# Mutating a nanobody against Cas2

The starting design is a nanobody modelled against a mostly β-stranded surface of the CRISPR-associated endonuclease Cas2 from an unclassified Candidatus Nitrotoga.

Target: MHGFWIIAYDIADNRRRVRVDRVLKNYAVRVQESVFEGWISHSRLRQLKRELHAEMDTVHDHIRLYALCHWCEGAIKSQGKGRRAEDVDYYIF

Starting nanobody: QVQLQESGGGLVQAGGSLRLSCAASGNLFSALFQGWYRQAPGKERELVAGISASGNLLYADSVKGRFTISRDNAKNTVYLQMNSLKPEDTAVYYCAVINGDEDRPASLSRYWGQGTQVTVSS

Folding the sequences together gives this model.
């Protein structure tokens, strides 16, 4: 199962931002300076989350993953501050 | 801010067609998604069709082949052509836009229209 994702980040540190960009390019296409989009399977989404978490500073950095379809199982998972995918974004820390 | 004005809903017999329109006003330079969701009684709101920032067309499996999304950039209007309508398509249809925030790139805003009722009778 897979869905279509918009991934947006806010990372002030230049080195971490470059590393996060490198990870995201393996999964998605840049559409704005800090925004990527793409079709991502459930298994690849789990891998992406692990790789992002390894490169980010969870205290200072913010990365948000937005699922556009409800048939994507990963769009509703709770993790840390996770919420239901109604009108609210799903966050990865 | 983005404002959305929907039109085109109504009552139609099964097998019929409707065309929904959603005119957008406001700042759309950072639009990341424009499309349609629907909500039937007792069900959660679900994606019907949409256009991504890179031009990808998104369709729910239940409407693929029957519904066509299109955009008129000059009018900032998105259209949903709904053919071969089934009673199961009965729902309130909502236009949606996801826009980026120049000041906070990771903070995206989702805007909704007021909704338009589509009712498909047997």
């Amino acid at each position: 199962m897979h869905g279509f994702w918009i991934i947006a980040y806010d990372i002030a540190d230049n080195r971490r931002r470059v590393r996060v960009d490198r990870v995201l390019k393996n999964y998605a296409v840049r559409v704005q300076e800090s925004v990527f989009e793409g079709w991502i399977s459930h298994s690849r989404l789990r891998q992406l989350k692990r790789e992002l978490h390894a490169e980010m500073d969870t205290v200072h950095d913010h990365i948000r993953l937005y699922a556009l379809c409800h048939w994507c199982e990963g769009a509703i998972k709770s993790q840390g501050k996770g919420r239901r995918a109604e009108d609210v974004d799903y966050y990865i820390f | 801010q983005v404002q959305l004005q929907e039109s085109g809903g109504g009552l139609v017999q099964a097998g019929g067609s409707l065309r929904l329109s959603c005119a957008a006003s406001g700042n759309l330079f950072s639009a990341l998604f424009q499309g349609w969701y629907r909500q039937a009684p007792g069900k959660e709101r679900e994606l019907v069709a949409g256009i991504s920032a890179s031009g990808n067309l998104l369709y729910a499996d239940s409407v693929k082949g029957r519904f066509t999304i299109s955009r008129d950039n000059a009018k900032n209007t998105v259209y949903l052509q709904m053919n071969s309508l089934k009673p199961e398509d009965t729902a309130v249809y909502y236009c949606a836009v996801i826009n980026g925030d120049e000041d906070r790139p990771a903070s995206l805003s989702r805007y909704w229209g007021q909704g338009t009722q589509v009712t498909v009778s047997s």

Numbering is sequential along each chain, with no antibody scheme applied. In CDR1, L32 rests on target I6, Q32 and V35, and F33 on target L68. CDR2 hydrogen bonds to target E37 and covers target F4 and W39. In CDR3, A106 and L108 make backbone hydrogen bonds to target Y66, while the framework reaches target L68, C69, H70 and R84.

Nothing here is measured in a lab: every structure and every effect comes from computation. Each mutant is compared with the template, the best design up to that point.

## L32->I and F33->R

Both mutations alter CDR1 residues that lie on the target, L32 against I6, Q32 and V35, and F33 against L68. The pair is predicted to be strongly deleterious and is dropped. No reliable pose emerges. Branching near the backbone or a charge beside a leucine could each spoil this largely nonpolar fit.

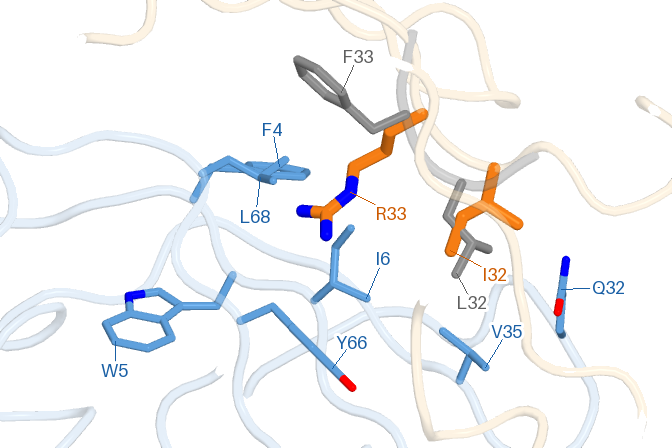
L32->I and F33->R, laid onto the template's pose near target I6, V35 and L68, with old side chains gray, new ones orange and target residues blue. Dashes in these pictures mark polar contacts in a single prediction; the text goes by what most predictions agree on, which may be fewer bonds.

## S54->H and L108->F

Binder S54 hydrogen bonds to target E37, and L108 lies on target A8 and Y66. The predicted effect is neutral, so the template stays. In a shifted pose, H54 keeps the backbone bond to E37, while F108 adds target I6 and R64 and moves its backbone bond from Y66 to R64. Gains and losses may cancel.

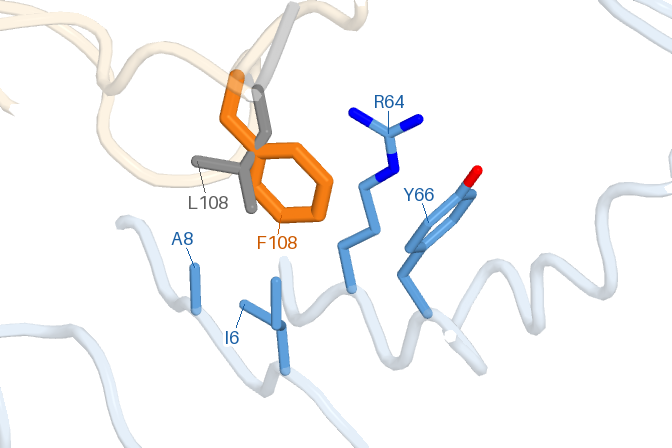
L108->F beside target I6, A8, R64 and Y66.

## F29->S and S107->F

Binder F29 has no lasting target contact, and S107 only grazes target R64 and Y66. This mutant is predicted to bind more tightly and becomes the template. S29 remains free, whereas F107 lies against target H62 and R64, and P105 meets target D10. A ring suits the flat face of an arginine, although either mutation could be responsible.

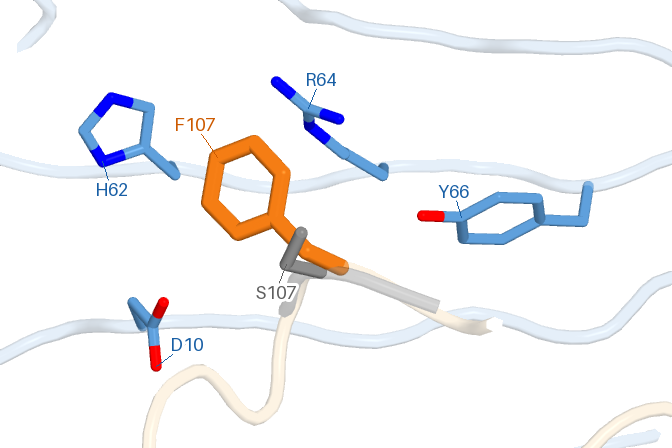
S107->F with target D10, H62, R64 and Y66.

## I98->V and R110->L

In CDR3, I98 brushes target I6 and L68, and R110 makes no persistent contact. Predicted binding is essentially unchanged, and neither mutation is kept. Both new side chains reach target F93, but that added nonpolar contact apparently brings little.

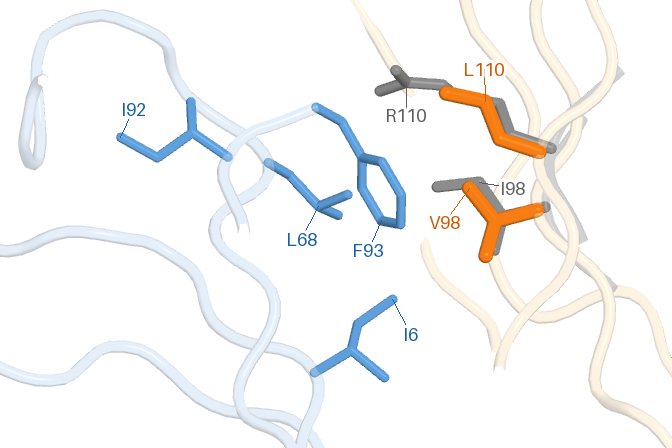
I98->V and R110->L near target I6, L68 and F93.

## A53->R and G100->L

Binder A53 touches target V31 and bonds through its backbone to target E37; G100 hardly reaches target Q32. The result is a predicted gain, and both mutations enter the template. R53 gives up the E37 bond but hydrogen bonds to the V31 backbone and lies along V31 and Q32. L100 covers target V35. Both plausibly fill space that the small residues left empty.

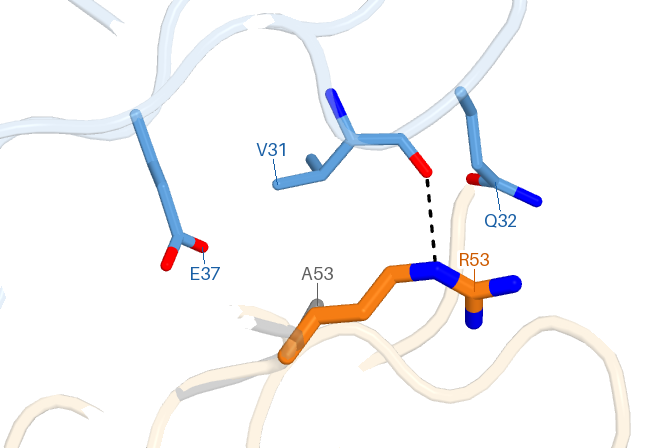
A53->R beside target V31, Q32 and E37.

## L32->I, I98->S and L108->Y

Binder L32 sits on target I6, Q32 and V35, I98 now on target L68 and F93, and L108 on target I6, Y66 and F93. Changing all three is computed to be highly unfavorable, and the template stands. The model finds no dependable pose. Hydroxyl groups may suit this hydrophobic surface poorly, though L32->I, shared with the first mutant, is also suspect.

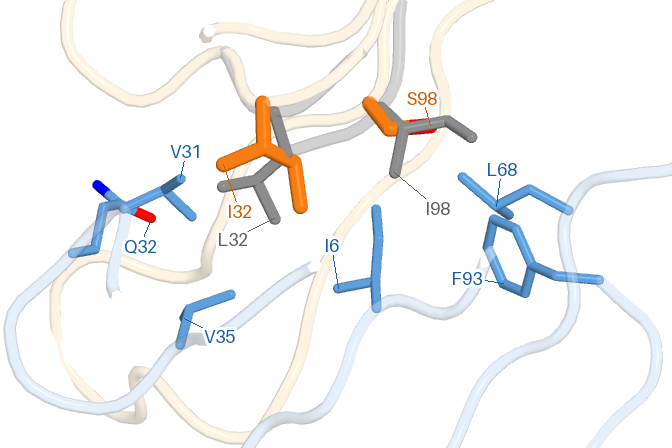
L32->I and I98->S, laid onto the template's pose near target I6, V35, L68 and F93.

## S54->P, F107->M and S109->D

Binder S54 bonds to target E37 through backbone and side chain, F107 leans on target R64, and S109 skims target F93. A large predicted loss rules this mutant out. M107 still meets R64 and D109 holds no contact, but P54 loses its hydrogen bonds to E37, and R53 its bond to target V31. Proline has no amide hydrogen to offer the carboxylate, which makes it the likeliest cause.

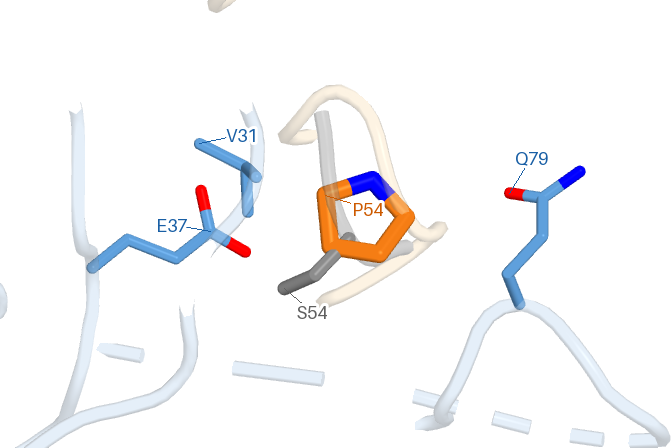
S54->P near target V31 and E37, with the template laid onto the mutant's pose.

## S30->T, I98->E and L108->I

Binder S30 is at the fringe of target Q32, while I98 and L108 share target F93 and touch L68 and Y66, respectively. Predicted binding is much weaker, so the mutations are discarded. With no trustworthy pose, one can only suspect the cost of burying a glutamate or reshaping the leucine.

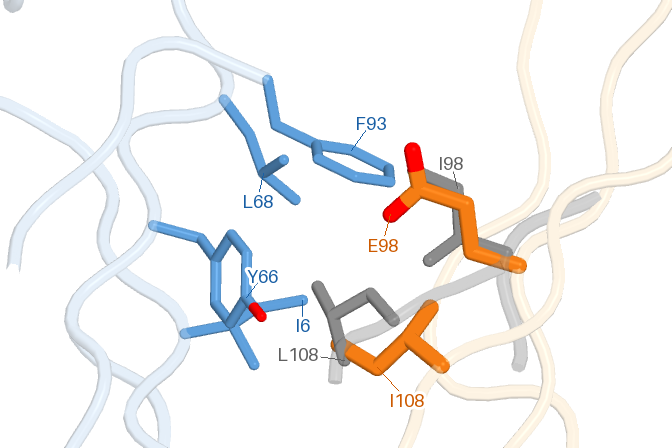
I98->E and L108->I, laid onto the template's pose among target I6, Y66, L68 and F93.

## L58->Y and R110->M

Binder L58 covers target F4 and W39, and R110 now lies on target F93 and bonds to its backbone. The mutant is predicted to bind far more weakly and is set aside. The pose moves: Y58 retains only W39, M110 pairs its backbone with target R83, and binder R104 ends up near the like-charged target R84. Tyrosine may be too bulky here, since replacing R110 with leucine was tolerated earlier.

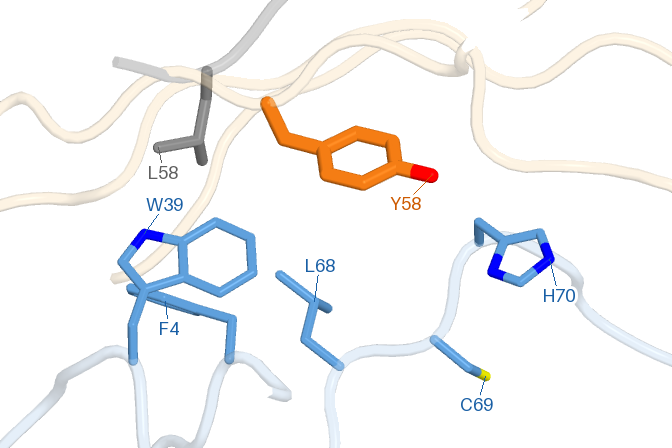
L58->Y with target F4, W39 and L68.

## S54->G, D103->R and S109->I

Of these binder residues, S54 holds target E37, D103 has no stable contact, and S109 only skims target F93. The combination is predicted to be beneficial and forms the new template. G54 keeps the backbone bond to E37, and N56 regains its own bond to that glutamate, so the serine hydroxyl seems dispensable. Neither R103 nor I109 settles on the target, and the contacts leave the gain largely unexplained.

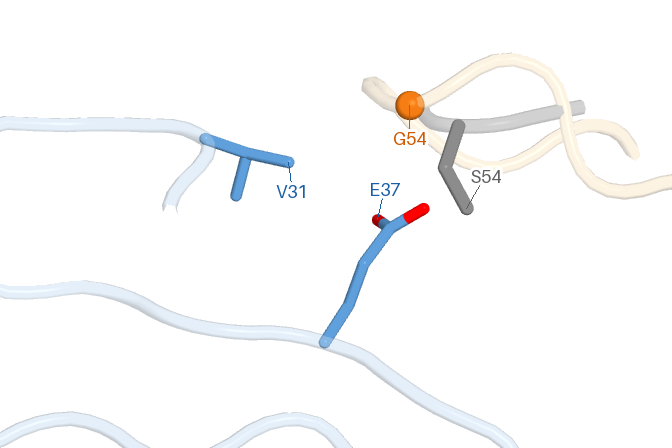
S54->G beside target V31 and E37.

## S30->N and A31->L

In CDR1, S30 grazes target Q32 and A31 has no regular partner. These mutations are predicted to be neutral and are not retained. N30 hydrogen bonds to Q32 and L31 stays free, but the pose shifts and I98 and L108 leave target F93, perhaps offsetting the new bond.

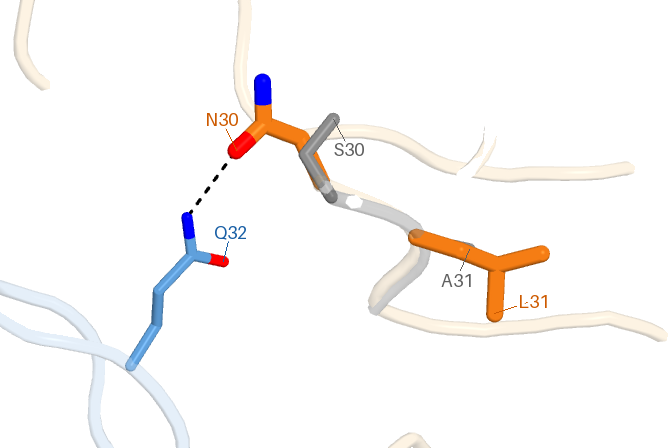
S30->N and A31->L near target Q32, with the template laid onto the mutant's pose.

## S52->T, G54->Y and A106->I

Binder S52 and G54 both bond to target E37, and A106 nestles against target A8, Y9 and R64. Enlarging them is computed to be unfavorable, leaving the template in place. The E37 bonds survive, Y54 adds target V29 and V31, and I106 adds target D10 and H62. Yet the pose shifts, N56 loses target W39, and I98 and L108 lose target F93. The extra bulk probably displaces the loops.

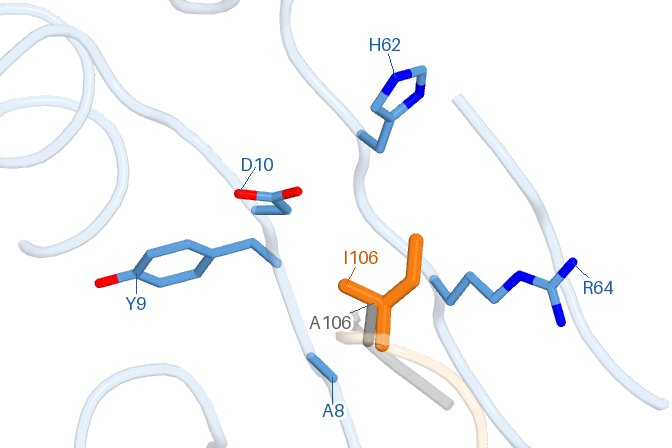
A106->I among target A8, Y9, D10, H62 and R64.

## S30->L, N56->R and P105->M

Binder S30 brushes target Q32, N56 lies on target F4 and bonds to E37 and W39, and P105 touches target D10. Predicted binding is weaker, and the mutant goes no further. L30 and M105 keep similar contacts in a shifted pose, but R56 retains only F4. Despite its complementary charge, arginine is probably too long to reproduce the asparagine's bonds.

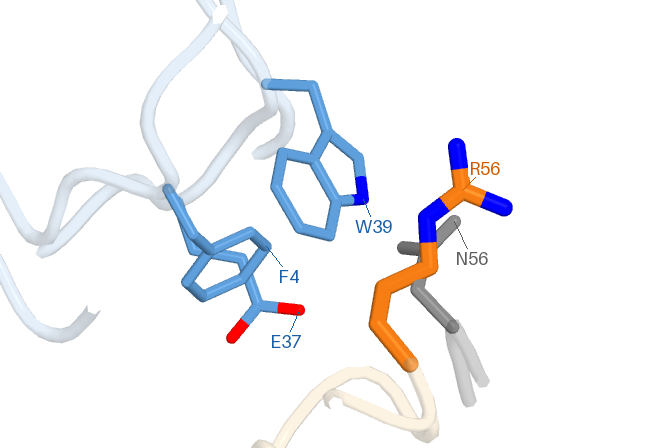
N56->R with target F4, E37 and W39.

## R53->Y, I98->L and F107->D

Binder R53 engages target V31 and Q32, I98 rests on target F93, and F107 on target R64. Together the mutations give a predicted loss and are rejected. Y53 lacks the bond to the V31 backbone, L98 moves to target L68, and L108 slips off target I6 and F93 as the pose changes. D107 forms a salt bridge with R64, which apparently cannot compensate.

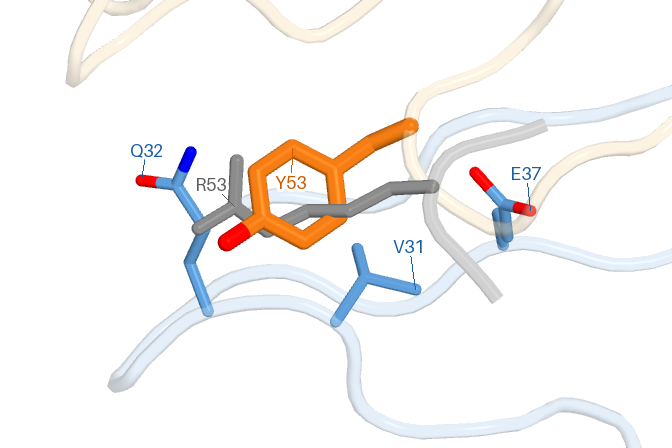
R53->Y beside target V31, Q32 and E37.

## S29->E and R53->Q

Binder S29 lightly touches target Q32, while R53 lies along it and bonds to the target V31 backbone. There is no appreciable predicted change, and the template is kept. In a shifted pose E29 makes no lasting contact, and Q53 covers V31 and Q32 while hydrogen bonding to Q32. A long polar side chain may suffice here without a charge.

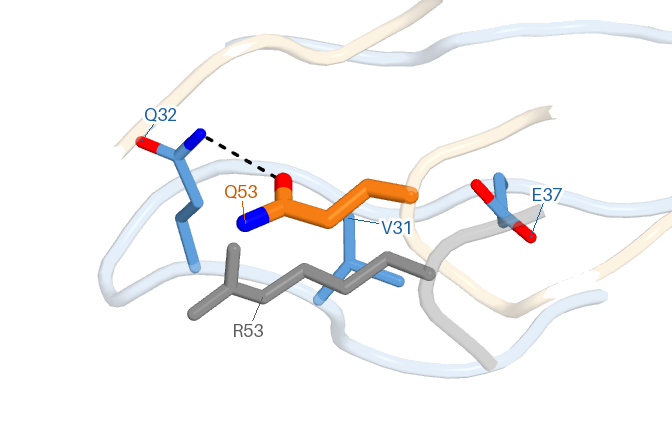
R53->Q near target V31, Q32 and E37.

## S30->G, A31->L and F107->G

Binder S30 grazes target Q32, A31 is free, and F107 leans on target R64. The mutant is computed to be neutral and is not adopted. The CDR1 contacts hardly change and G107 scarcely reaches the target, but P105 now meets target H62 and makes a backbone bond to R64. The loop seems able to compensate, so the ring is not essential.

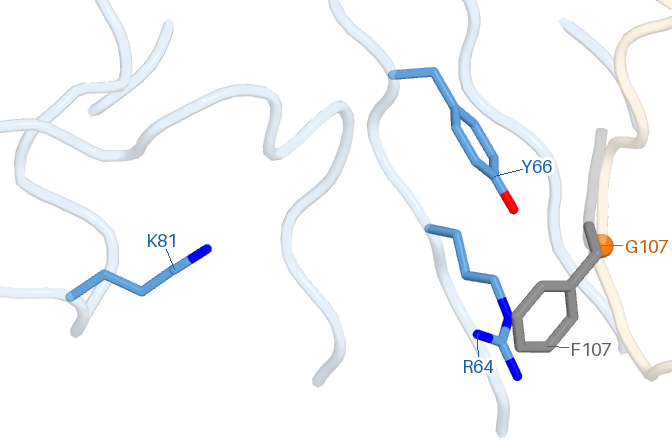
F107->G with target R64 and Y66.

## F107->R and L108->N

Binder F107 rests on target R64; L108 touches target I6, Y66 and F93 and makes a backbone bond to Y66. This pair is predicted to be severely deleterious and is left behind. The pose shifts, with R107 close to the positive R64 and N108 contacting only Y66. Repulsion and lost hydrophobic burial are both plausible causes.

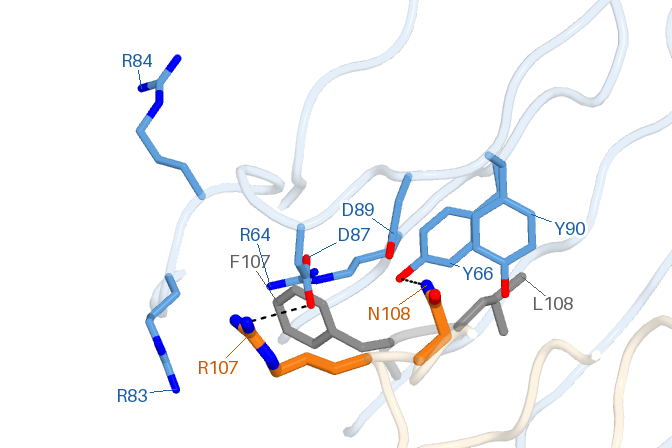
F107->R and L108->N near target R64, Y66 and R84.

## The final design

The best design carries F29->S, A53->R, S54->G, G100->L, D103->R, S107->F and S109->I. It is predicted to bind much more tightly than the start, with a confidently modelled interface.

Final nanobody: QVQLQESGGGLVQAGGSLRLSCAASGNLSSALFQGWYRQAPGKERELVAGISRGGNLLYADSVKGRFTISRDNAKNTVYLQMNSLKPEDTAVYYCAVINLDERRPAFLIRYWGQGTQVTVSS

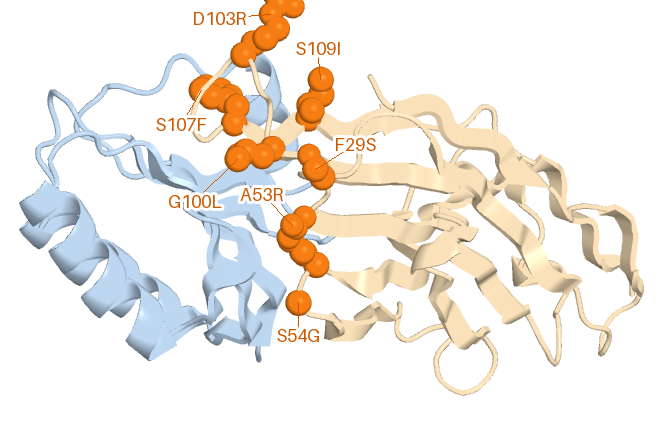
The final complex, with the target pale blue, the nanobody pale orange and side chains that differ from the start as orange spheres.

## What this target wants

Because every mutant combines mutations, preferences at single positions are inferences. The predictions favor nonpolar cover of the target's strands and neighboring loops: binder L32 and L100 at target V35, F33 at L68, L58 at F4 and W39, I98 at F93, and L108 at I6 and Y66. Valine appears tolerated at binder position 98, and phenylalanine at 108.

Around target E37, they favor compact hydrogen-bond donors, namely binder S52, N56 and a free backbone amide at 54. Position 53 suits a long polar residue that reaches target V31 and Q32. In CDR3, a small A106 and its neighbor L108 hold target Y66 through their backbones, while phenylalanine at 107 suits target R64 but appears optional.

The predictions argue against isoleucine at binder position 32, proline at 54, arginine at 56, tyrosine at 58, polar residues at 98 or 108, and a positive charge facing target R64. They also disfavor enlarging 52, 54 and 106 together, where added contacts come at the expense of existing ones.